Editing a minibinder against a universal stress protein

The target is a universal stress protein from an Anaerolineae bacterium: MDVILCATGNGAQSRTVQSTAVETALQRQARLVFVHVVDLQQLGELDESLVPAARAELAWLGEAILRLAQDRARRQGVQTTSAILYGDVREALEGYMRAHPVTLLMMGAATSEEITGFARHVQDELGVAVEFVAA

The starting binder has 73 residues: SKKEVQKEALEIFKEFLKKVRKKLEKGEISEEKFIKLVDEIIPVLREVIKNGDDDGAVEILKKFFKEVFKKLQ

Co-folded model of the target and the binder:
Amino acid sequence: MDVILCATGNGAQSRTVQSTAVETALQRQARLVFVHVVDLQQLGELDESLVPAARAELAWLGEAILRLAQDRARRQGVQTTSAILYGDVREALEGYMRAHPVTLLMMGAATSEEITGFARHVQDELGVAVEFVAA
Amino acid sequence: SKKEVQKEALEIFKEFLKKVRKKLEKGEISEEKFIKLVDEIIPVLREVIKNGDDDGAVEILKKFFKEVFKKLQ
């Protein structure tokens, strides 16, 4: 059975990625997993003593994002699961794919060599297809 | 100090999310509106965390969050 991993961002721009993932899951009769990566770097360099509090708030926001994604998928007849991951986005996604069967990774359109290189790495090393979805 | 500005900024962010969360739970705003508002807040919070070192930075953040929250009334 195919498993689609949908990288679900911290904002509205991931909406198209989510919709495409749901359509693909229906077409392939695949399982759909939404993931959100909590990356504290989006807040800049925090004093170490403040990291737990910042992480807690960003995790709660991530849970709200995932709940919205799952609600939309459910309305289209797609059952999903979700996960919160922590750390650098690429490292977190790779770690998930090494620990869980994934057939297809879906993410927002690549705009950098770092993201394009990550996709090639994932395809070559893990045998996971990668699709970039245009906004 | 920078650490104290960061601490206050996170408290302001926490209080903002708490208030918006209550409105979301009451159905007074949609989850999409909630996420869009947070998208507006995150860059400003990041700027204050990165560069703020005095009460002026905290006051800017408070005014901005107050204006954003006002749009939810």

The target's site has a hydrophobic middle, including Leu58, Trp60, Leu61 and Ile65, bordered by acidic Glu57, several arginines, and loops at residues 9–12 and 44–47. Two binder helices lie across it. All structures and outcomes here are computed predictions about this interface, not measurements. Each mutant edits the best binder so far, called the baseline.

Changing glutamine 6 to tyrosine and leucine 17 to lysine makes predicted affinity much lower. Gln6 normally hydrogen-bonds to the backbone of target Glu45 and Asp47, which a bulky ring may be unable to do. The mutant cannot be placed reliably, so its contacts are unknown.

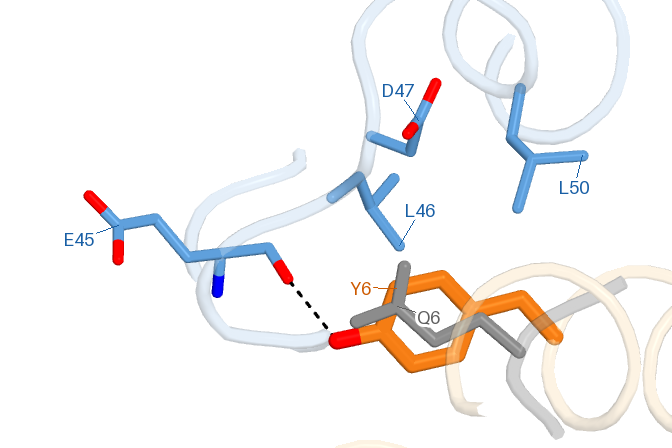
Glutamine 6 to tyrosine, with the old side chain gray, the new one orange, and target Glu45, Leu46 and Asp47 blue. The close-ups each come from a single predicted structure, whose polar contacts are dashed; some don't hold up in repeat predictions, and the text doesn't count them.

With leucine 17 to tyrosine, glutamate 32 to methionine and arginine 46 to aspartate, predicted affinity is far lower, and no dependable complex emerges. The edits remove Glu32's salt bridge to target Arg72 and Arg46's long reach to target Gln42 and Leu43. Either loss could matter.

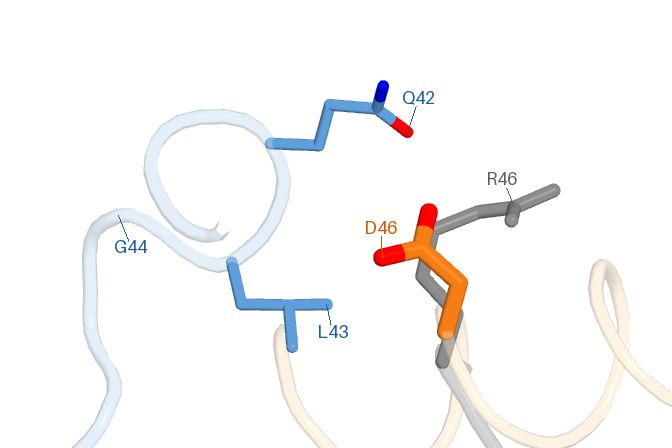
Arginine 46 to aspartate, beside target Gln42 and Leu43.

Leucine 10 to glutamate, glutamate 32 to tyrosine and phenylalanine 34 to isoleucine give much lower predicted affinity and an uncertain binding position. In the baseline, Leu10 rests on target Leu50 and Ala54, and Phe34 on target Trp60, Leu61 and Ala64. Adding charge and removing a ring plausibly disrupt these nonpolar contacts.

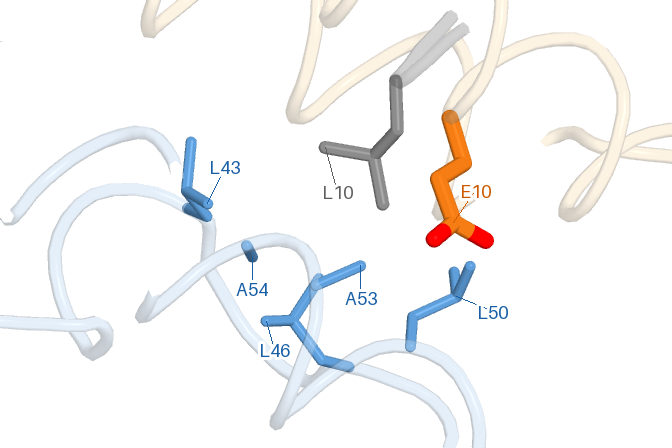
Leucine 10 to glutamate, near target Leu50 and Ala54.

Pairing glutamate 32 to glutamine with isoleucine 49 to glutamate sends predicted affinity far lower, with no trustworthy placement. Ile49 covers target Leu43 and Leu46, where a carboxylate would probably shed water without finding a partner.

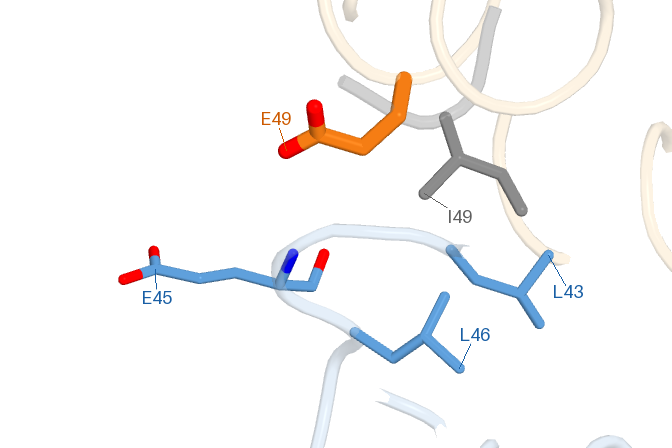
Isoleucine 49 to glutamate, beside target Leu43 and Leu46.

For glutamate 31 to isoleucine, glutamate 32 to aspartate and isoleucine 49 to arginine, predicted affinity is again much lower and the arrangement unresolved. The same target leucines may tolerate neither charge, though Glu31's salt bridge to target Arg67 is also removed.

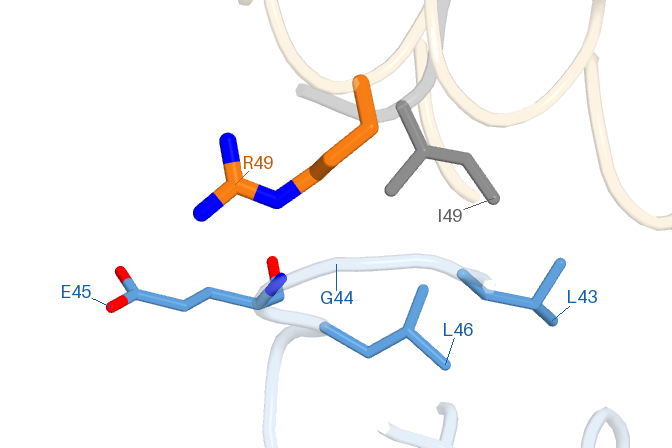
Isoleucine 49 to arginine, laid onto the earlier design's pose near target Leu43 and Leu46.

Lysine 3 to asparagine with leucine 17 to arginine lowers predicted affinity. Position 3 trades a salt bridge with target Asp47 for a hydrogen bond. Arg17 pairs with target Glu57 and meets Trp60, but binder Arg21 loses that tryptophan and binder Phe34 loses target Leu61. A new salt bridge need not be a net gain.

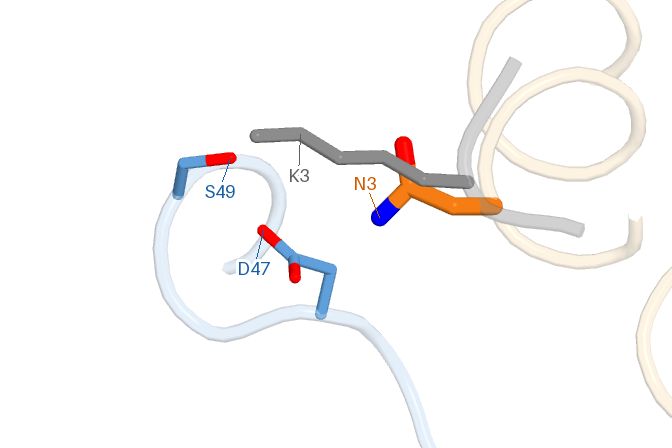
Lysine 3 to asparagine, beside target Asp47 and Ser49.

After isoleucine 35 to phenylalanine and isoleucine 49 to valine, predicted affinity is higher. Phe35 keeps the contact with target Ile65 and extends to Gly11 and Ala12, whose small size leaves room for a ring. Val49 still covers the same leucines, so Phe35 seems the likelier contributor. Both edits enter the baseline.

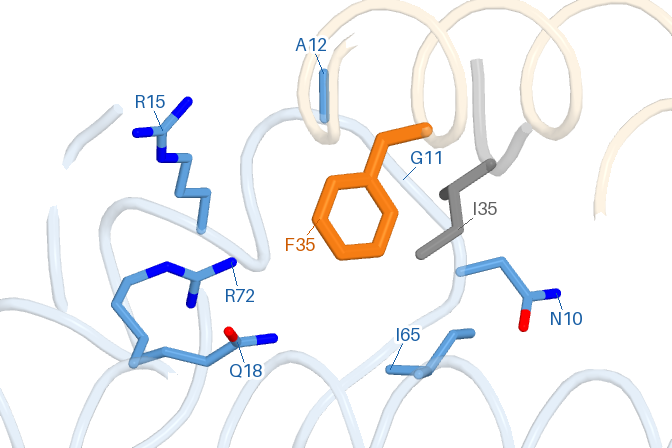
Isoleucine 35 to phenylalanine, near target Gly11, Ala12 and Ile65.

Lysine 3 to tyrosine and isoleucine 42 to glutamine yield lower predicted affinity. Tyr3 gains target Leu50 but gives up a hydrogen bond to Ser49. Gln42 hydrogen-bonds to target Asn10, while binder Asp39 loses its hold on target Gly11 and Ala12, suggesting a poorer fit along that loop.

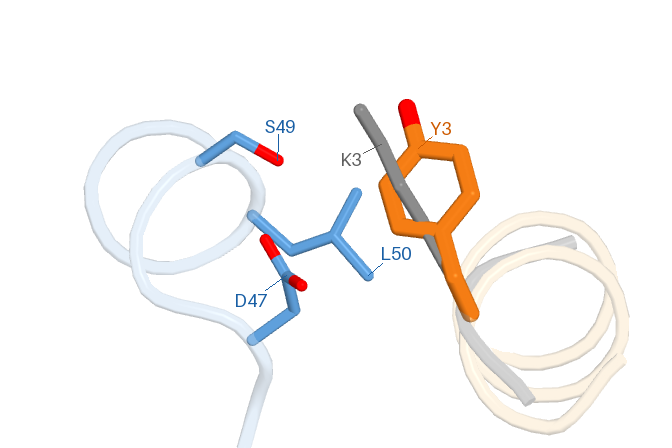
Lysine 3 to tyrosine, near target Asp47, Ser49 and Leu50.

Combining valine 38 to tyrosine with arginine 46 to leucine leaves predicted affinity lower. Tyr38 touches target Asn10 and Leu61, just as valine does. Leu46 of the binder keeps target Leu43, but its side chain cannot hydrogen-bond to the target's Gln42 backbone, a possible cost.

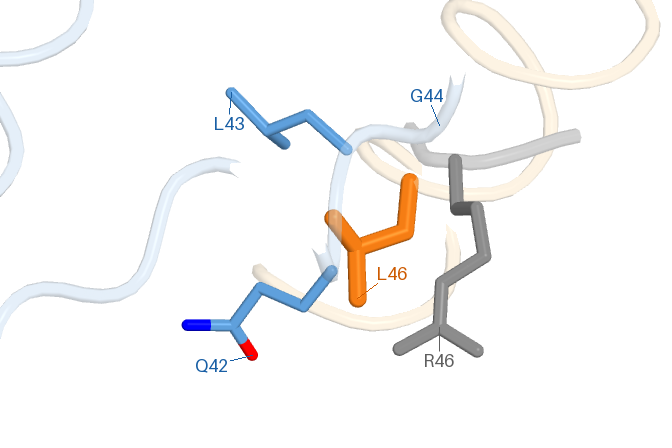
Arginine 46 to leucine, beside target Gln42 and Leu43.

With glutamate 32 to aspartate and leucine 45 to arginine, predicted affinity is far lower, and the binder finds no convincing position. Glu32 only grazes target Arg15 in this baseline, whereas Leu45 sits against target Leu43. Putting charge into that hydrophobic contact is the likelier problem.

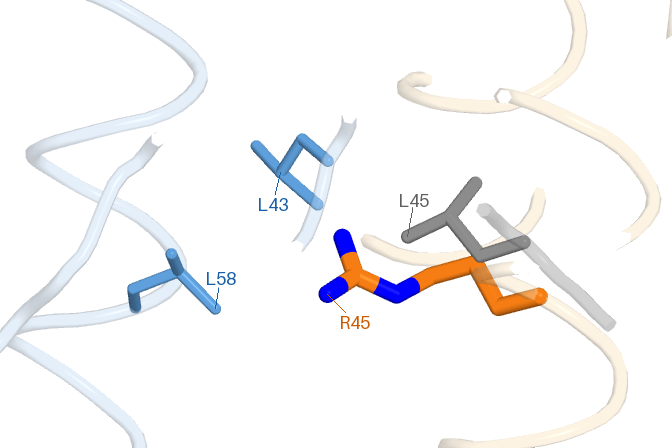
Leucine 45 to arginine, near target Leu43 and Leu58.

Trimming glutamate 32 to alanine and isoleucine 42 to valine lowers predicted affinity. Both original side chains merely brush the target, so their contacts explain little, though binder Phe34 also loses target Leu68.

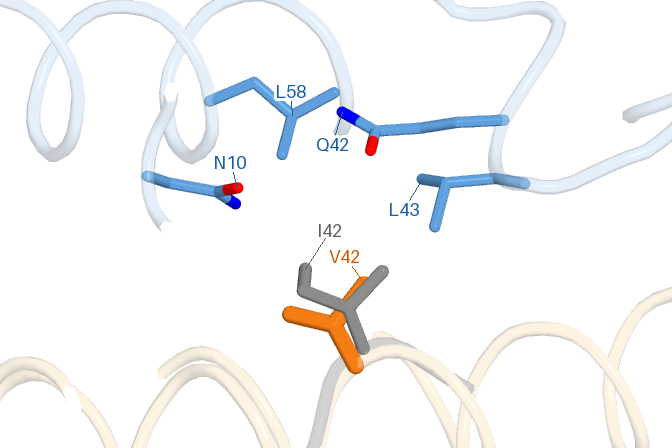
Isoleucine 42 to valine, near target Asn10, Gln42 and Leu58.

Arginine 21 to leucine, glutamate 32 to aspartate and aspartate 39 to glutamate make predicted affinity much higher. Leu21 keeps target Trp60, adds Ala64 and removes a positive charge near Arg67. Asp32 forms a salt bridge with target Arg15. Glu39 lies against target Gly11 and Ala12, without aspartate's backbone hydrogen bonds. Better charge matching may explain the gain, but no edit is isolated. All three carry forward.

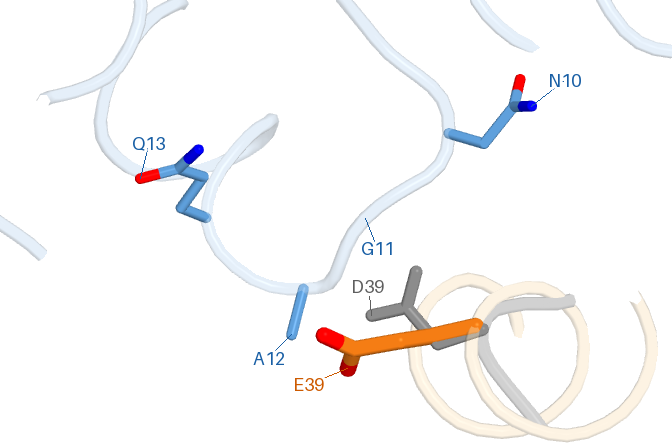
Aspartate 39 to glutamate, beside target Gly11 and Ala12.

Changing lysine 3 to arginine and leucine 10 to tryptophan gives much lower predicted affinity. Arg3 keeps the hydrogen bond to target Ser49 but leaves Asp47. Trp10 adds target Leu43 and Glu57, while binder Gln6 loses target Glu45 and Leu46. The large ring may push its helix off that loop.

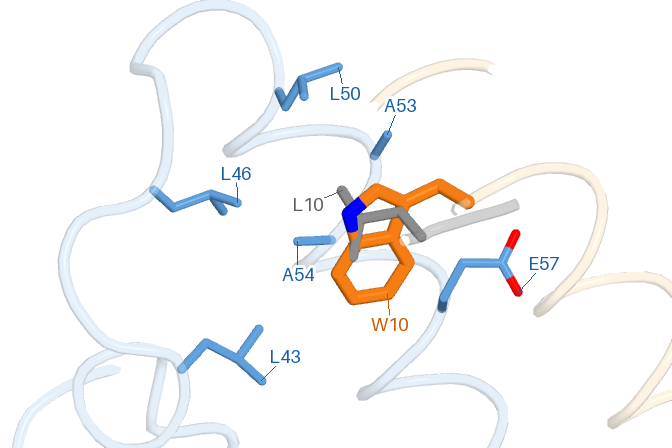
Leucine 10 to tryptophan, among target Leu43, Ala54 and Glu57.

For leucine 17 to glutamine plus leucine 24 to isoleucine, predicted affinity is lower. Either residue at 24 touches target Leu68. Gln17 gains hydrogen bonds to target Glu57 but loses leucine's contact with Leu61, perhaps a poor exchange on this hydrophobic patch.

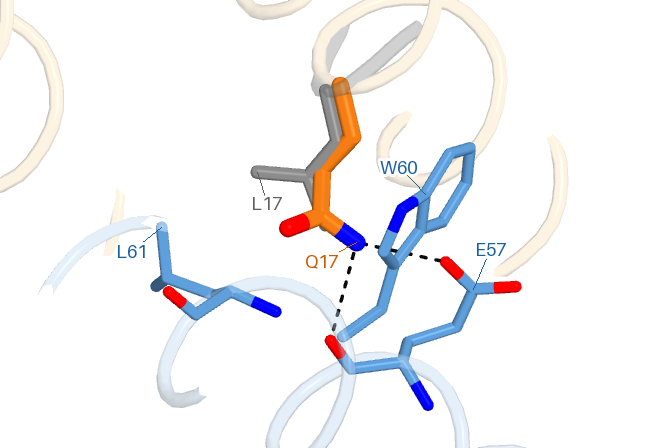
Leucine 17 to glutamine, beside target Glu57, Trp60 and Leu61.

Phenylalanine 13 to isoleucine, valine 38 to isoleucine and isoleucine 42 to valine drive predicted affinity far lower. Phe13 spans target Glu57 and Leu58, whereas Ile13 makes no lasting contact. Val42 loosens from target Gln42, and Ile38's added contact with target Ile65 apparently cannot compensate.

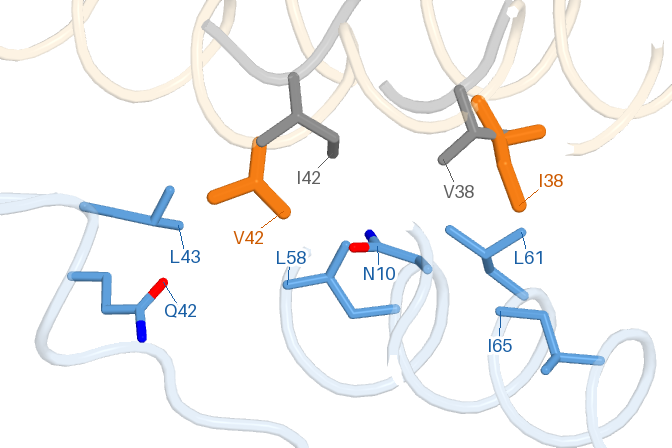
Valine 38 to isoleucine and isoleucine 42 to valine, near target Gln42, Leu61 and Ile65.

With phenylalanine 13 to leucine and phenylalanine 35 to methionine, predicted affinity comes out lower. Leu13 keeps target Glu57 but misses Leu58. Met35 holds target Ile65 and adds Asn10, but loses Gly11, Ser14 and Leu68. Broad rings seem to cover these surfaces better.

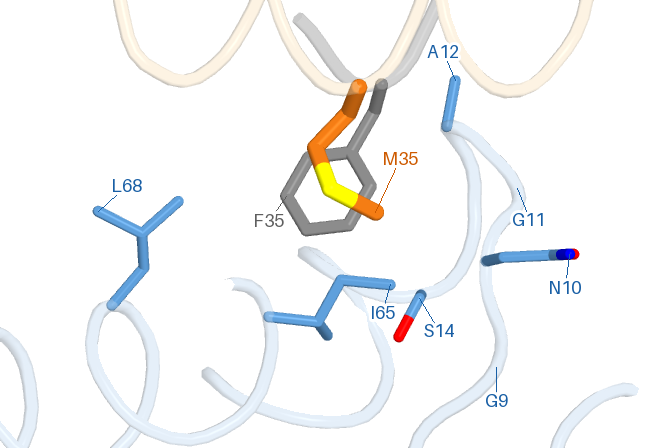
Phenylalanine 35 to methionine, near target Asn10, Ser14 and Ile65.

Lysine 14 to glycine and leucine 17 to valine leave predicted affinity about the same, and the baseline stands. Both positions draw back from target Glu57, but Val17 still meets target Trp60 and Leu61, which may be the more useful contacts.

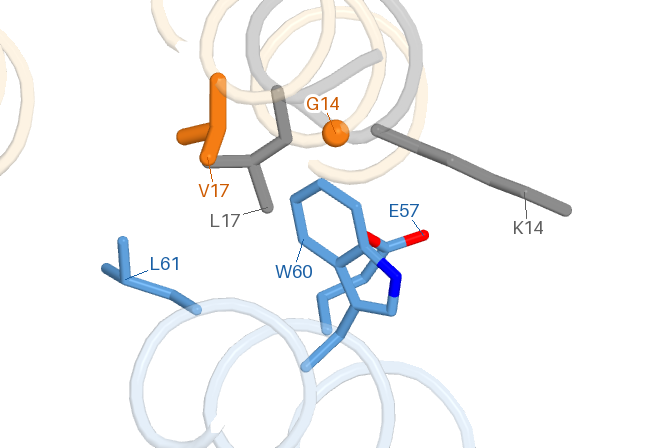
Leucine 17 to valine and lysine 14 to glycine, beside target Glu57, Trp60 and Leu61.

After glutamate 39 to aspartate and arginine 46 to lysine, predicted affinity is essentially unchanged, so neither edit is kept. Asp39 regains a backbone hydrogen bond to target Ala12. Lys46 preserves the packing but loses backbone bonds to target Gln41 and Gln42. These changes may cancel, or each may be small.

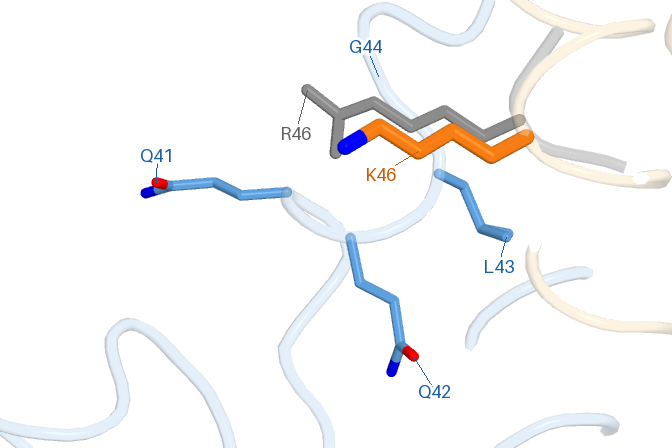
Arginine 46 to lysine, beside target Gln41, Gln42 and Leu43.

Lysine 18 to arginine with valine 49 to isoleucine gives higher predicted affinity. Arg18 stays on target Trp60 and adds a salt bridge to Glu57. Ile49 spans target Leu43 and Leu46, where the baseline's valine reaches only the latter. Either edit could contribute, and both are kept.

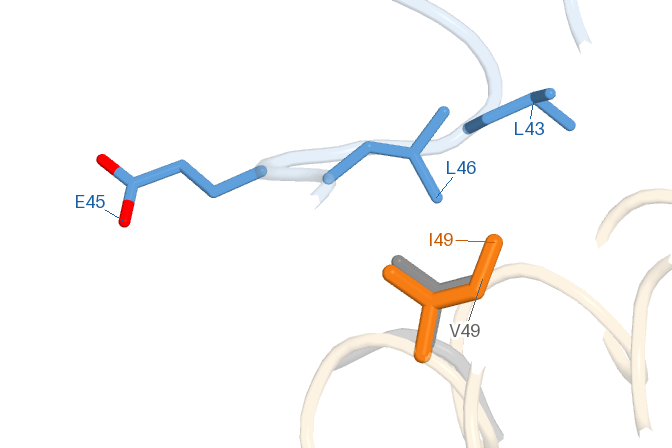
Valine 49 to isoleucine, beside target Leu43 and Leu46.

That mutant is the best overall, with much higher predicted affinity than the start and a confidently modelled interface. It differs from the start by Arg18, Leu21, Asp32, Phe35 and Glu39: SKKEVQKEALEIFKEFLRKVLKKLEKGEISEDKFFKLVEEIIPVLREVIKNGDDDGAVEILKKFFKEVFKKLQ

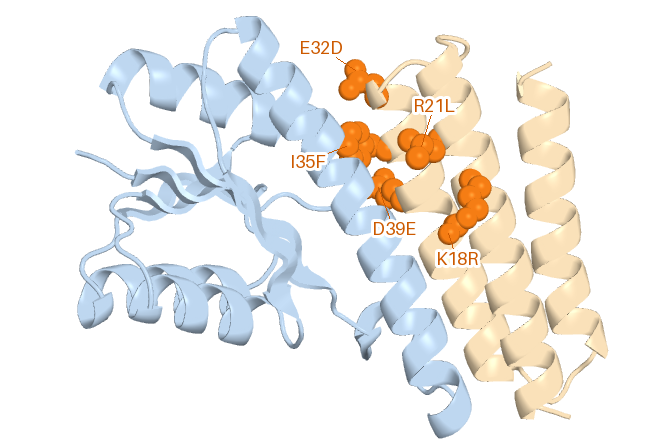
The final complex, with the target pale blue, the binder pale orange and side chains that differ from the start as orange spheres.

Against this target, the predictions favor broad hydrophobic coverage with matched charges at its edges, though grouped edits make each position's role an inference. Phenylalanine suits binder position 13, over target Glu57 and Leu58, and position 35, between target Ile65 and the 9–12 loop. Aliphatic side chains suit binder positions 17 and 21, near target Leu61 and Trp60, and positions 10, 45 and 49, against target Leu50, Leu43 and Leu46.

Around that core, the favored binder has Arg18 facing target Glu57 and Asp32 facing target Arg15. It keeps Gln6 for backbone hydrogen bonds, an acidic residue at 39 and a long basic one at 46. The predictions argue against charge at binder positions 10, 45 or 49, bulky rings at 6 or 10, smaller replacements for Phe13 or Phe35, and new polar contacts that come at the expense of existing packing.